Scientist: The target is a DUF4258 domain-containing protein from Micrococcales: MPIEWTTSAGKHKVPREDVLYAIANATGSEELQGHPGETTTVYVGHPHGQTDRYIEVIVAVRPPATLTIFHAMPLTDLYRHLI

The starting nanobody, numbered sequentially, is: EVQLVESGGGTVQPGGSLRLSCEVSGTGNLRLVMGWDRQAPGKQRELVATILSFDNTFYADSVKGRFAISRDKDKNTVYLEMNNLKPEDTAVYYCDVLAVRPGSPEPLHSWGQGTQVTVSS

A model of the two together, with the target as the first chain:
């Protein structure tokens, strides 16, 4: 499955390895409303081991099989329930 | 080192069922995406199913409603349950994993050796 990074995914300067770590070890997730034919999910997780910090990451799975990351930043109140 | 070992392939009649298994080692808690691809003779390799964190799953349109991907609680073994099999499902099925690499923005993609699935009367 190819991974694509949008410009918006880099806006808050979260290192890409931290984004991927948070998805792999997420503490919560929620399906979001997205474009038809795509599945959009927010993940909340730690950016690495040995930290109390959380980040939020929004991804879409796009046909035929691309994982697109278009949002990554320190956790906001909107997704705090996914801790 | 990452290792993937597939099993459960075989020959079955149309309408039959098979369960593929894949044991994954060498990734620790760094498994980003696990899944199954397939390749039929003379065809391009295609995605069949994937599984991400919180068991969020995705399927190729050709297998939706017939195939189910899952994994064990330890996330070391991924399964593909294949039901209502058709001749067009005949292919080598490959397990794969996309793993986070600490200190790198590029994940590591690894595949198993493949297991043959044949659907014929």
């Amino acid at each position: 499955m190819p991974i694509e990074w949008t410009t918006s995914a880099g806006k808050h300067k979260v290192p890409r390895e931290d984004v991927l770590y948070a998805i792999a070890n997420a503490t919560g997730s929620e399906e979001l409303q997205g474009h038809p034919g795509e599945t959009t999910t927010v993940y909340v997780g730690h950016p690495h081991g040995q930290t109390d910090r959380y980040i939020e990451v929004i991804v879409a799975v796009r046909p035929p099989a691309t994982l697109t990351i278009f949002h990554a930043m320190p956790l906001t109140d909107l997704y705090r329930h996914l801790i | 080192e990452v290792q993937l070992v597939e099993s459960g392939g075989g020959t079955v009649q149309p309408g039959g069922s098979l369960r593929l298994s894949c044991e994954v080692s060498g990734t620790g808690n760094l498994r980003l995406v696990m899944g199954w691809d397939r390749q039929a003779p003379g065809k391009q390799r295609e995605l069949v199913a994937t599984i991400l964190s919180f068991d969020n799953t995705f399927y190729a349109d050709s297998v939706k409603g017939r195939f189910a991907i899952s994994r064990d609680k330890d996330k070391n073994t991924v399964y593909l349950e294949m039901n209502n099999l058709k001749p067009e499902d005949t292919a080598v099925y490959y397990c794969d994993v996309l793993a986070v690499r600490p200190g790198s923005p590029e994940p590591l993609h690894s595949w198993g050796q493949g297991t043959q699935v044949t659907v014929s009367s």

Where do they meet?

Colleague: The binder's CDR1 and CDR3 loops face the target helix spanning R16 to N25, while CDR2 lies against strands carrying Y43 and V61. These structures and outcomes are a model's predictions, plausible but untested.

Scientist: What about L32S with H109Y? Binder L32 rests against target L20, I23 and A24, while H109 grazes target M1.

Colleague: The pair is predicted to weaken binding. Y109 reaches target P2, but S32 only brushes A24, and binder N29 loses its hydrogen bonds to target N25. Serine probably leaves the hydrophobic patch underfilled.

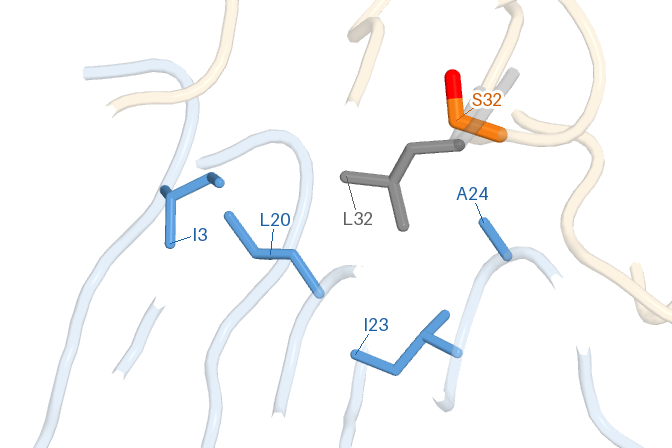
L32S beside target L20, I23 and A24, with the old side chain gray, the new orange and target residues blue. Each close-up shows one of several predicted models, with close polar atoms joined by dashes; only those that persist from model to model count as bonds in the text.

Scientist: And N56I with P107M? N56 hydrogen-bonds to target Y43, and P107 contacts target I3 and L20.

Colleague: Predicted binding weakens. Methionine keeps proline's partners, but isoleucine gives up the hydrogen bond for glancing contacts, perhaps a poor trade. Binder N29's bonds also disappear.

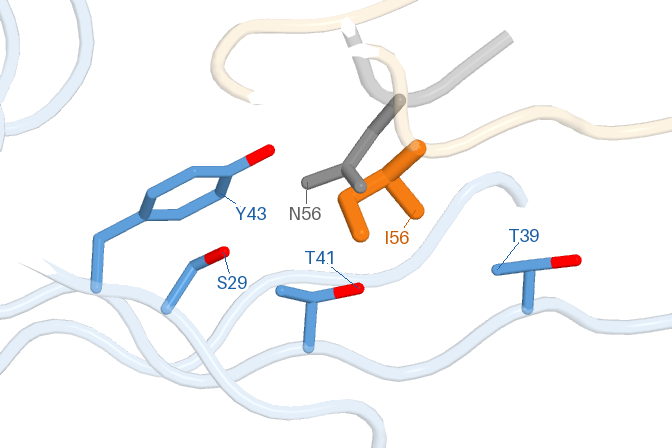
N56I near target S29, T39, T41 and Y43.

Scientist: Suppose N56D comes with R31D, where arginine skims target A24?

Colleague: Binding is expected to weaken. Both aspartates keep the old contacts, though binder P105 leaves target R16. The added negative charge may be unfavorable, but the contacts don't settle it.

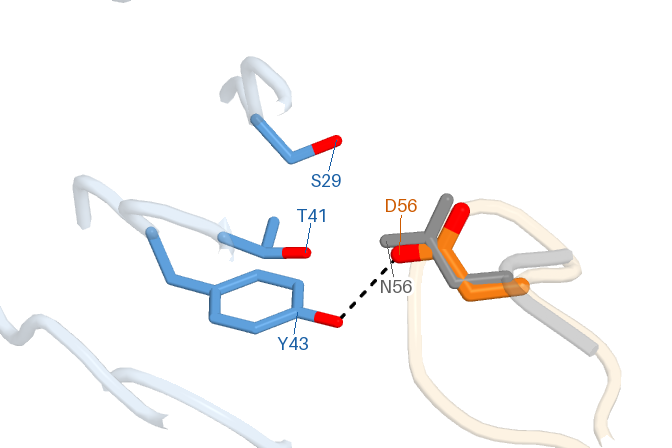
N56D near target S29, T41 and Y43.

Scientist: What about N56P with F58N? Besides N56's bond to Y43, that involves F58's ring against target T39 and V61.

Colleague: This variant is predicted to weaken binding greatly. P56 meets target T41, and N58 retains only V61. Losing the broad aromatic surface may be costly, though neither replacement is isolated.

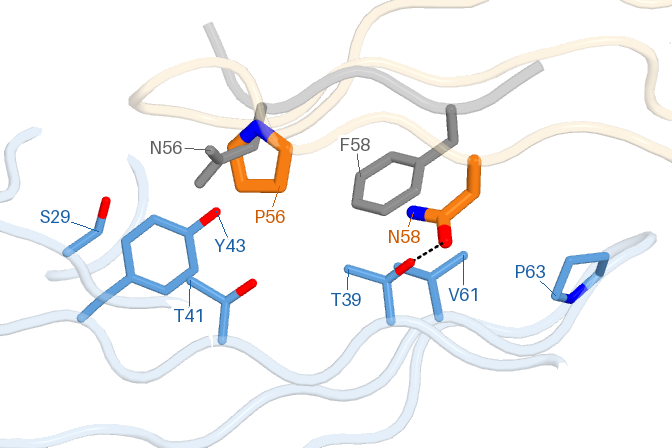
F58N and N56P near target T39, T41, Y43 and V61.

Scientist: In CDR3, L98 touches target I3, and R101 has no lasting partner. What do L98N and R101T do?

Colleague: They are predicted to weaken binding. N98 keeps I3 and hydrogen-bonds to target M1's backbone, but binder V33 loses M1 and N29 loses its bonds. The new polar contact apparently cannot compensate.

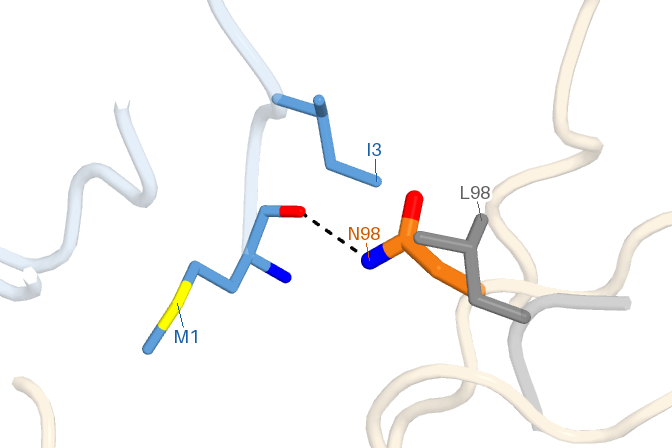
L98N beside target M1 and I3.

Scientist: How about L52I, F58V and S104D? The originals touch target L67, the T39 and V61 pair, and, faintly, E17, respectively.

Colleague: Predicted binding falls sharply, and no reliable arrangement emerges. Removing the ring or putting an acid near E17 could contribute, but there are no trustworthy contacts to check.

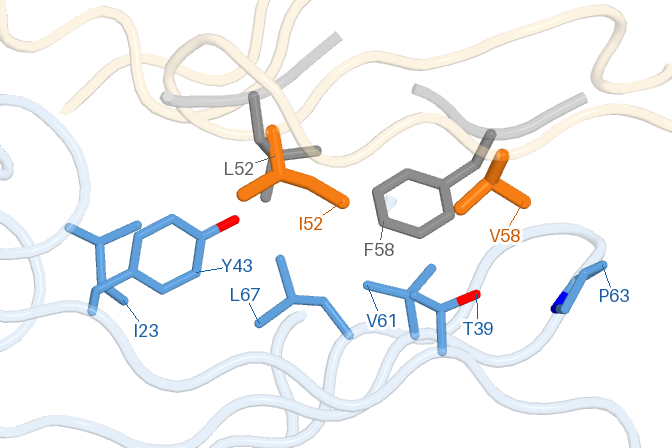
F58V and L52I near target T39, Y43, V61 and L67.

Scientist: And L32Q with F58R, changing the leucine on the target helix and the ring against V61?

Colleague: Binding is predicted to weaken greatly, with the binder's placement uncertain. Both replacements put polar groups on hydrophobic surfaces, a plausible cause.

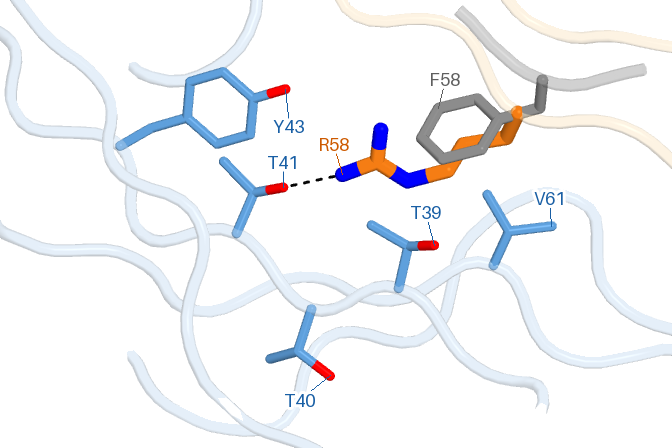
F58R near target T39, Y43 and V61.

Scientist: L30 leans on target Y21, and S104 grazes E17. What of L30V with S104L?

Colleague: Weaker binding is predicted. L104 still only grazes E17, while V30 contacts target A24 instead of Y21. Binder N29 loses its bonds and L32 leaves target L20, so the shorter valine may displace CDR1.

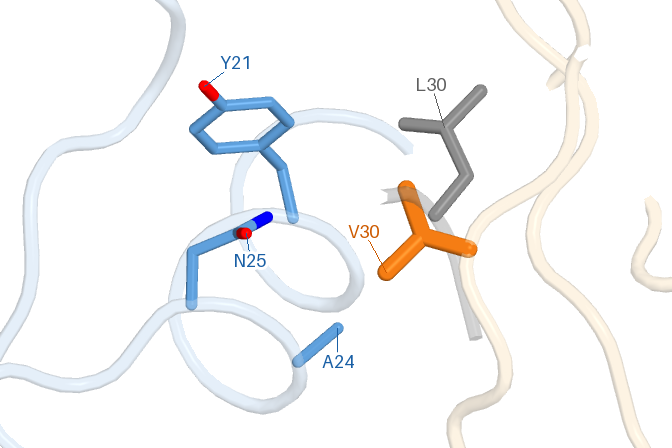
L30V beside target Y21, A24 and N25.

Scientist: What about R31T with H109Q? The old residues just brush target A24 and M1, respectively.

Colleague: The pair is predicted to strengthen binding and becomes the running best. T31 remains peripheral, while Q109 hydrogen-bonds to M1's backbone. Glutamine's flexible amide may suit that chain end, though threonine could also contribute.

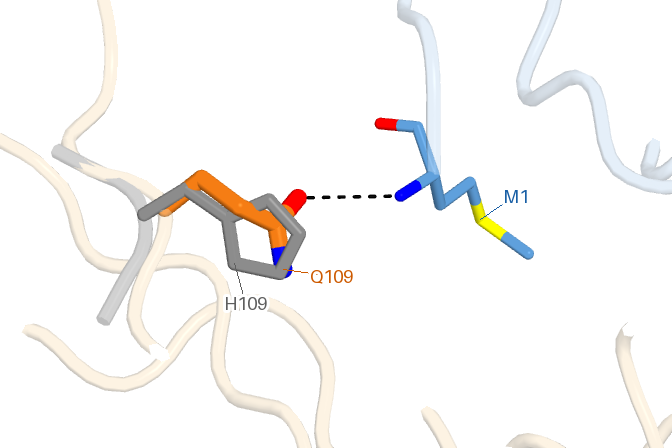
H109Q beside target M1.

Scientist: From there, what do P102N and S104I do? Both originals lightly touch target E17.

Colleague: They weaken predicted binding. Neither new residue finds a steady partner, and binder N29 loses contacts with target N25. Removing proline may loosen CDR3.

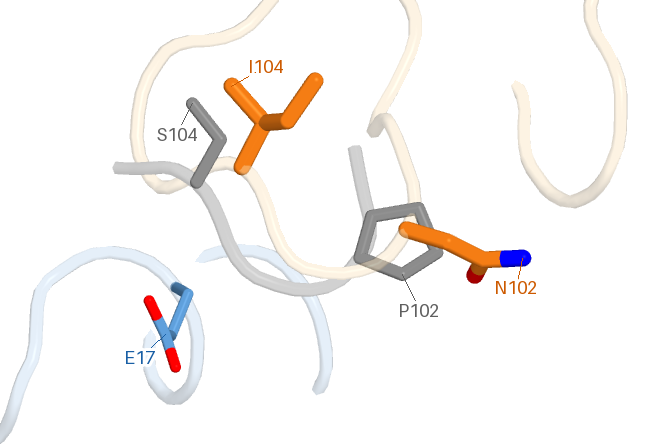
S104I and P102N near target E17.

Scientist: Consider S53P, F54L and V100F. S53 hydrogen-bonds to the backbone of target I23 and A24, and through its own backbone to Y43. F54 covers target A26 through S29, and V100 touches L20.

Colleague: Together they are predicted to strengthen binding, giving a new running best. P53 loses serine's side-chain bonds but nestles against I23 and Y43, keeping the backbone bond. L54 holds A26, G28 and S29, while F100 spans target E17, L20 and Y21. Broader helix coverage may outweigh lost contacts, including some at binder N29 and L30.

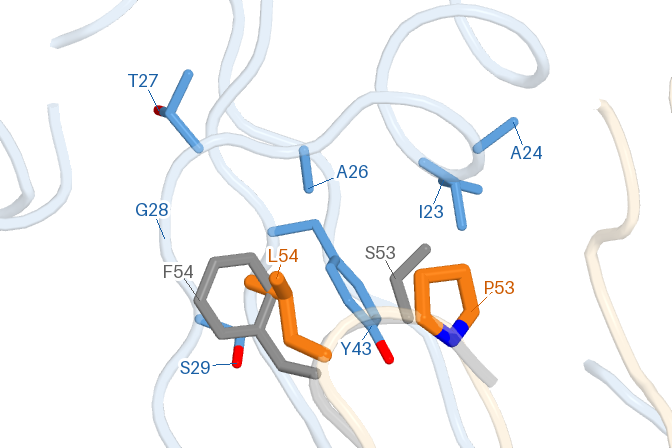
F54L and S53P near target I23, A26, G28, S29 and Y43.

Scientist: And L52N with L98V? L52 now contacts target V61, while L98 skims target M1, I3 and L67.

Colleague: A large weakening is predicted. N52 hydrogen-bonds to target S29 and touches Y43, and V98 meets I3 and L67. But the binder shifts, and its V33, L47 and T50 all leave M1. Position 52 may need leucine's nonpolar shape.

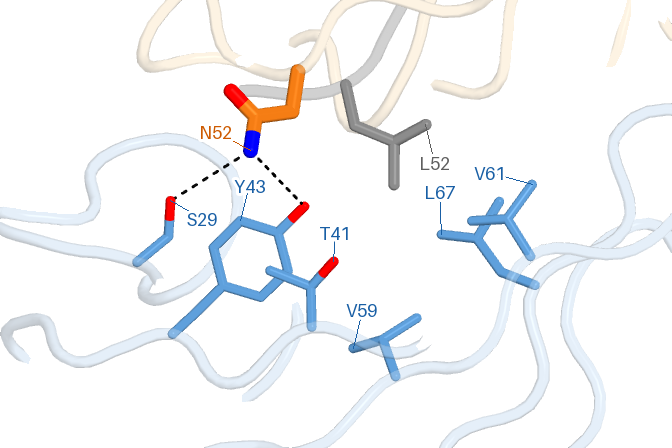
L52N near target S29, Y43 and V61.

Scientist: What about N56P with L108Y? N56 now hydrogen-bonds to target S29 and Y43, and L108 has no steady partner.

Colleague: This variant is predicted to strengthen binding and becomes the running best. P56 rests on target T41, Y108 makes no lasting contact, and binder N29 bonds to N25 again. Proline may stiffen CDR2 usefully. Its acceptance here suggests F58N drove the earlier loss, although the background differs.

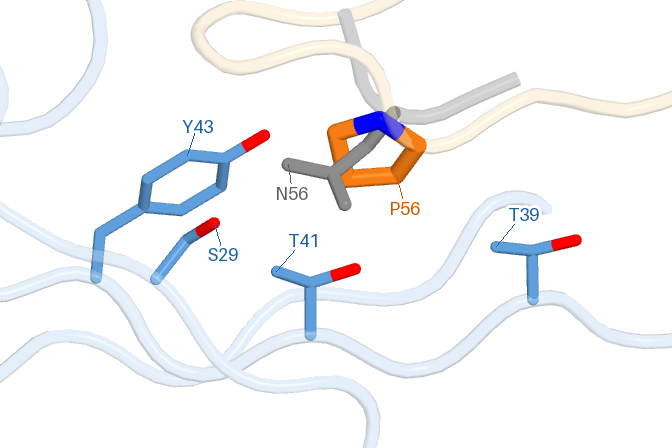
N56P near target S29, T39, T41 and Y43.

Scientist: Then N29R with L32N? N29 holds target N25, and L32 touches target L20 and I23.

Colleague: Predicted binding weakens greatly. Neither new residue keeps a steady contact, and binder L30 leaves target Y21. CDR1 seems to lose its polar and hydrophobic anchors together.

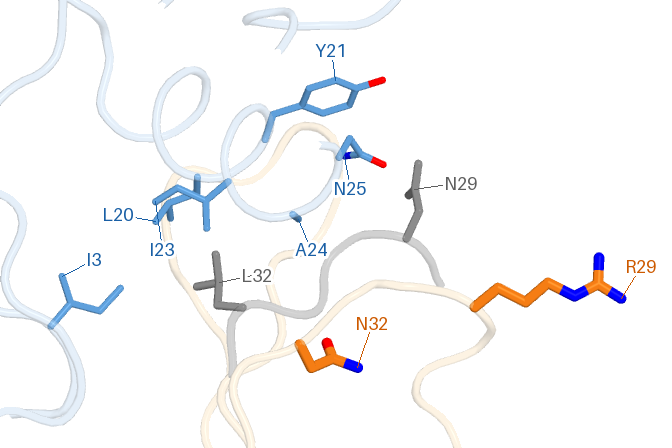
L32N and N29R near target L20, I23 and N25.

Scientist: And P53Y with F58E? P53 sits against target I23 and Y43, and F58 against target V61, R62 and P63.

Colleague: Much weaker binding is predicted, without a dependable docking position. Tyrosine may crowd proline's space, while glutamate puts charge on a largely nonpolar patch.

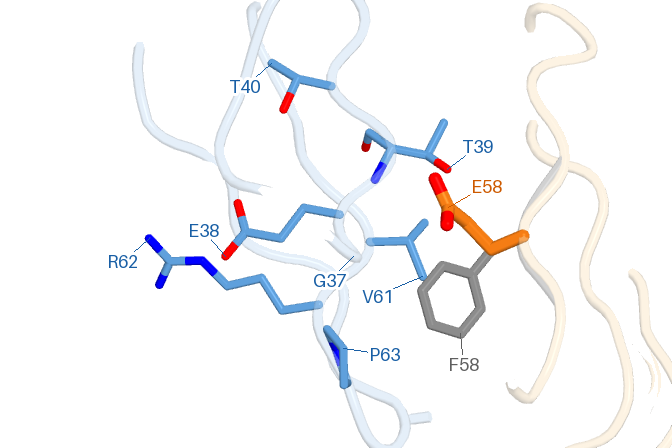
F58E near target V61, R62 and P63, with the variant laid onto the earlier design's pose.

Scientist: What of L32I with T57R? L32 touches target L20 and I23, and T57's backbone hydrogen-bonds to target T39.

Colleague: Predicted binding is essentially unchanged, so the running best stays. I32 retains L20, and R57 keeps the backbone bond. Similar hydrophobic bulk at 32 and a bond that needs no particular side chain probably explain the tolerance.

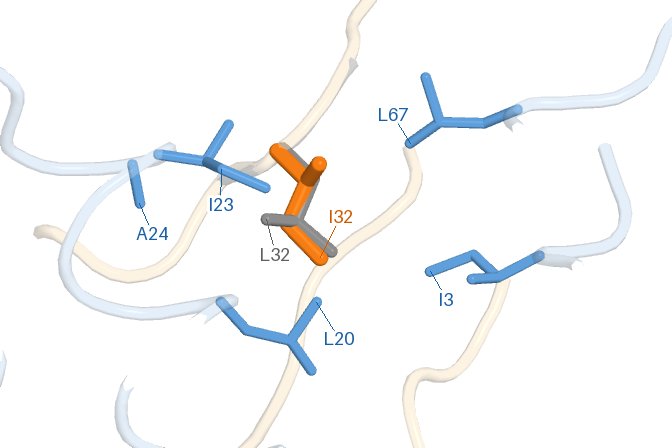
L32I beside target L20, I23 and A24.

Scientist: How about P53F with Q109S? P53 contacts target I23 and Y43, and Q109 bonds to target M1.

Colleague: They are predicted to weaken binding sharply. F53 touches only target A24, binder L54 leaves target G28 and S29, and S109 loses the bond. The ring may push CDR2 away, and serine is probably too short.

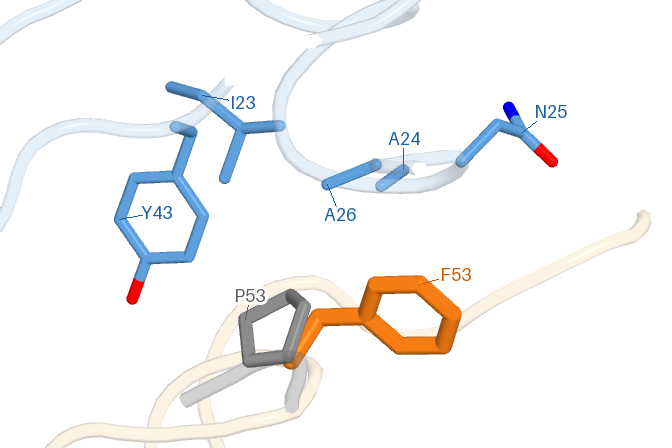
P53F near target I23, A24 and Y43.

Scientist: And L32W, F100L and P105V? L32 touches target L20 and I23, F100 spans E17, L20 and Y21, and P105 meets R16 and E17.

Colleague: Binding is expected to weaken greatly. W32 adds target I3 and A24, but L100 only skims the helix, V105 loses R16, and binder N29 leaves N25. Tryptophan's extra contacts may come at its neighbors' expense.

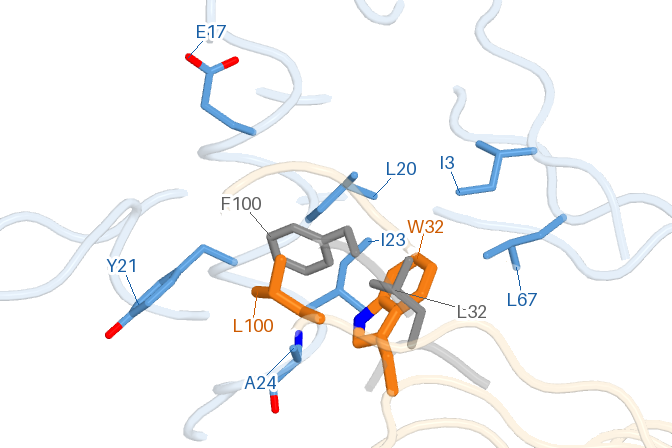
L32W and F100L near target I3, L20, Y21, I23 and A24.

Scientist: Which design is best overall?

Colleague: The one carrying R31T, S53P, F54L, N56P, V100F, L108Y and H109Q. It has a confidently modelled interface and is predicted to bind far more strongly than the start: EVQLVESGGGTVQPGGSLRLSCEVSGTGNLTLVMGWDRQAPGKQRELVATILPLDPTFYADSVKGRFAISRDKDKNTVYLEMNNLKPEDTAVYYCDVLAFRPGSPEPYQSWGQGTQVTVSS

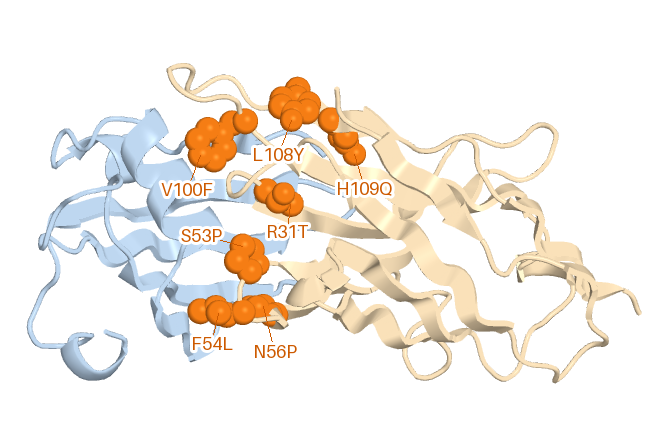
The final complex, target pale blue and binder pale orange, with side chains that differ from the start as orange spheres.

Scientist: So what does this target want?

Colleague: Since the replacements come in groups, individual roles are inferred. On the target helix, the predictions favor a medium aliphatic residue at binder 32 against L20, phenylalanine at 100 across E17, L20 and Y21, leucine at 30 against Y21, and asparagine at 29 bonding to N25. On the strands, they favor leucines at 52 and 54, compact prolines at 53 and 56, and phenylalanine at 58 over target V61 to P63. Glutamine at 109 suits target M1's backbone.

They disfavor polar residues at 32 and 52, large rings at 32 and 53, and removing the ring at 58. An added hydrogen bond or contact is not favored when it costs the surrounding fit.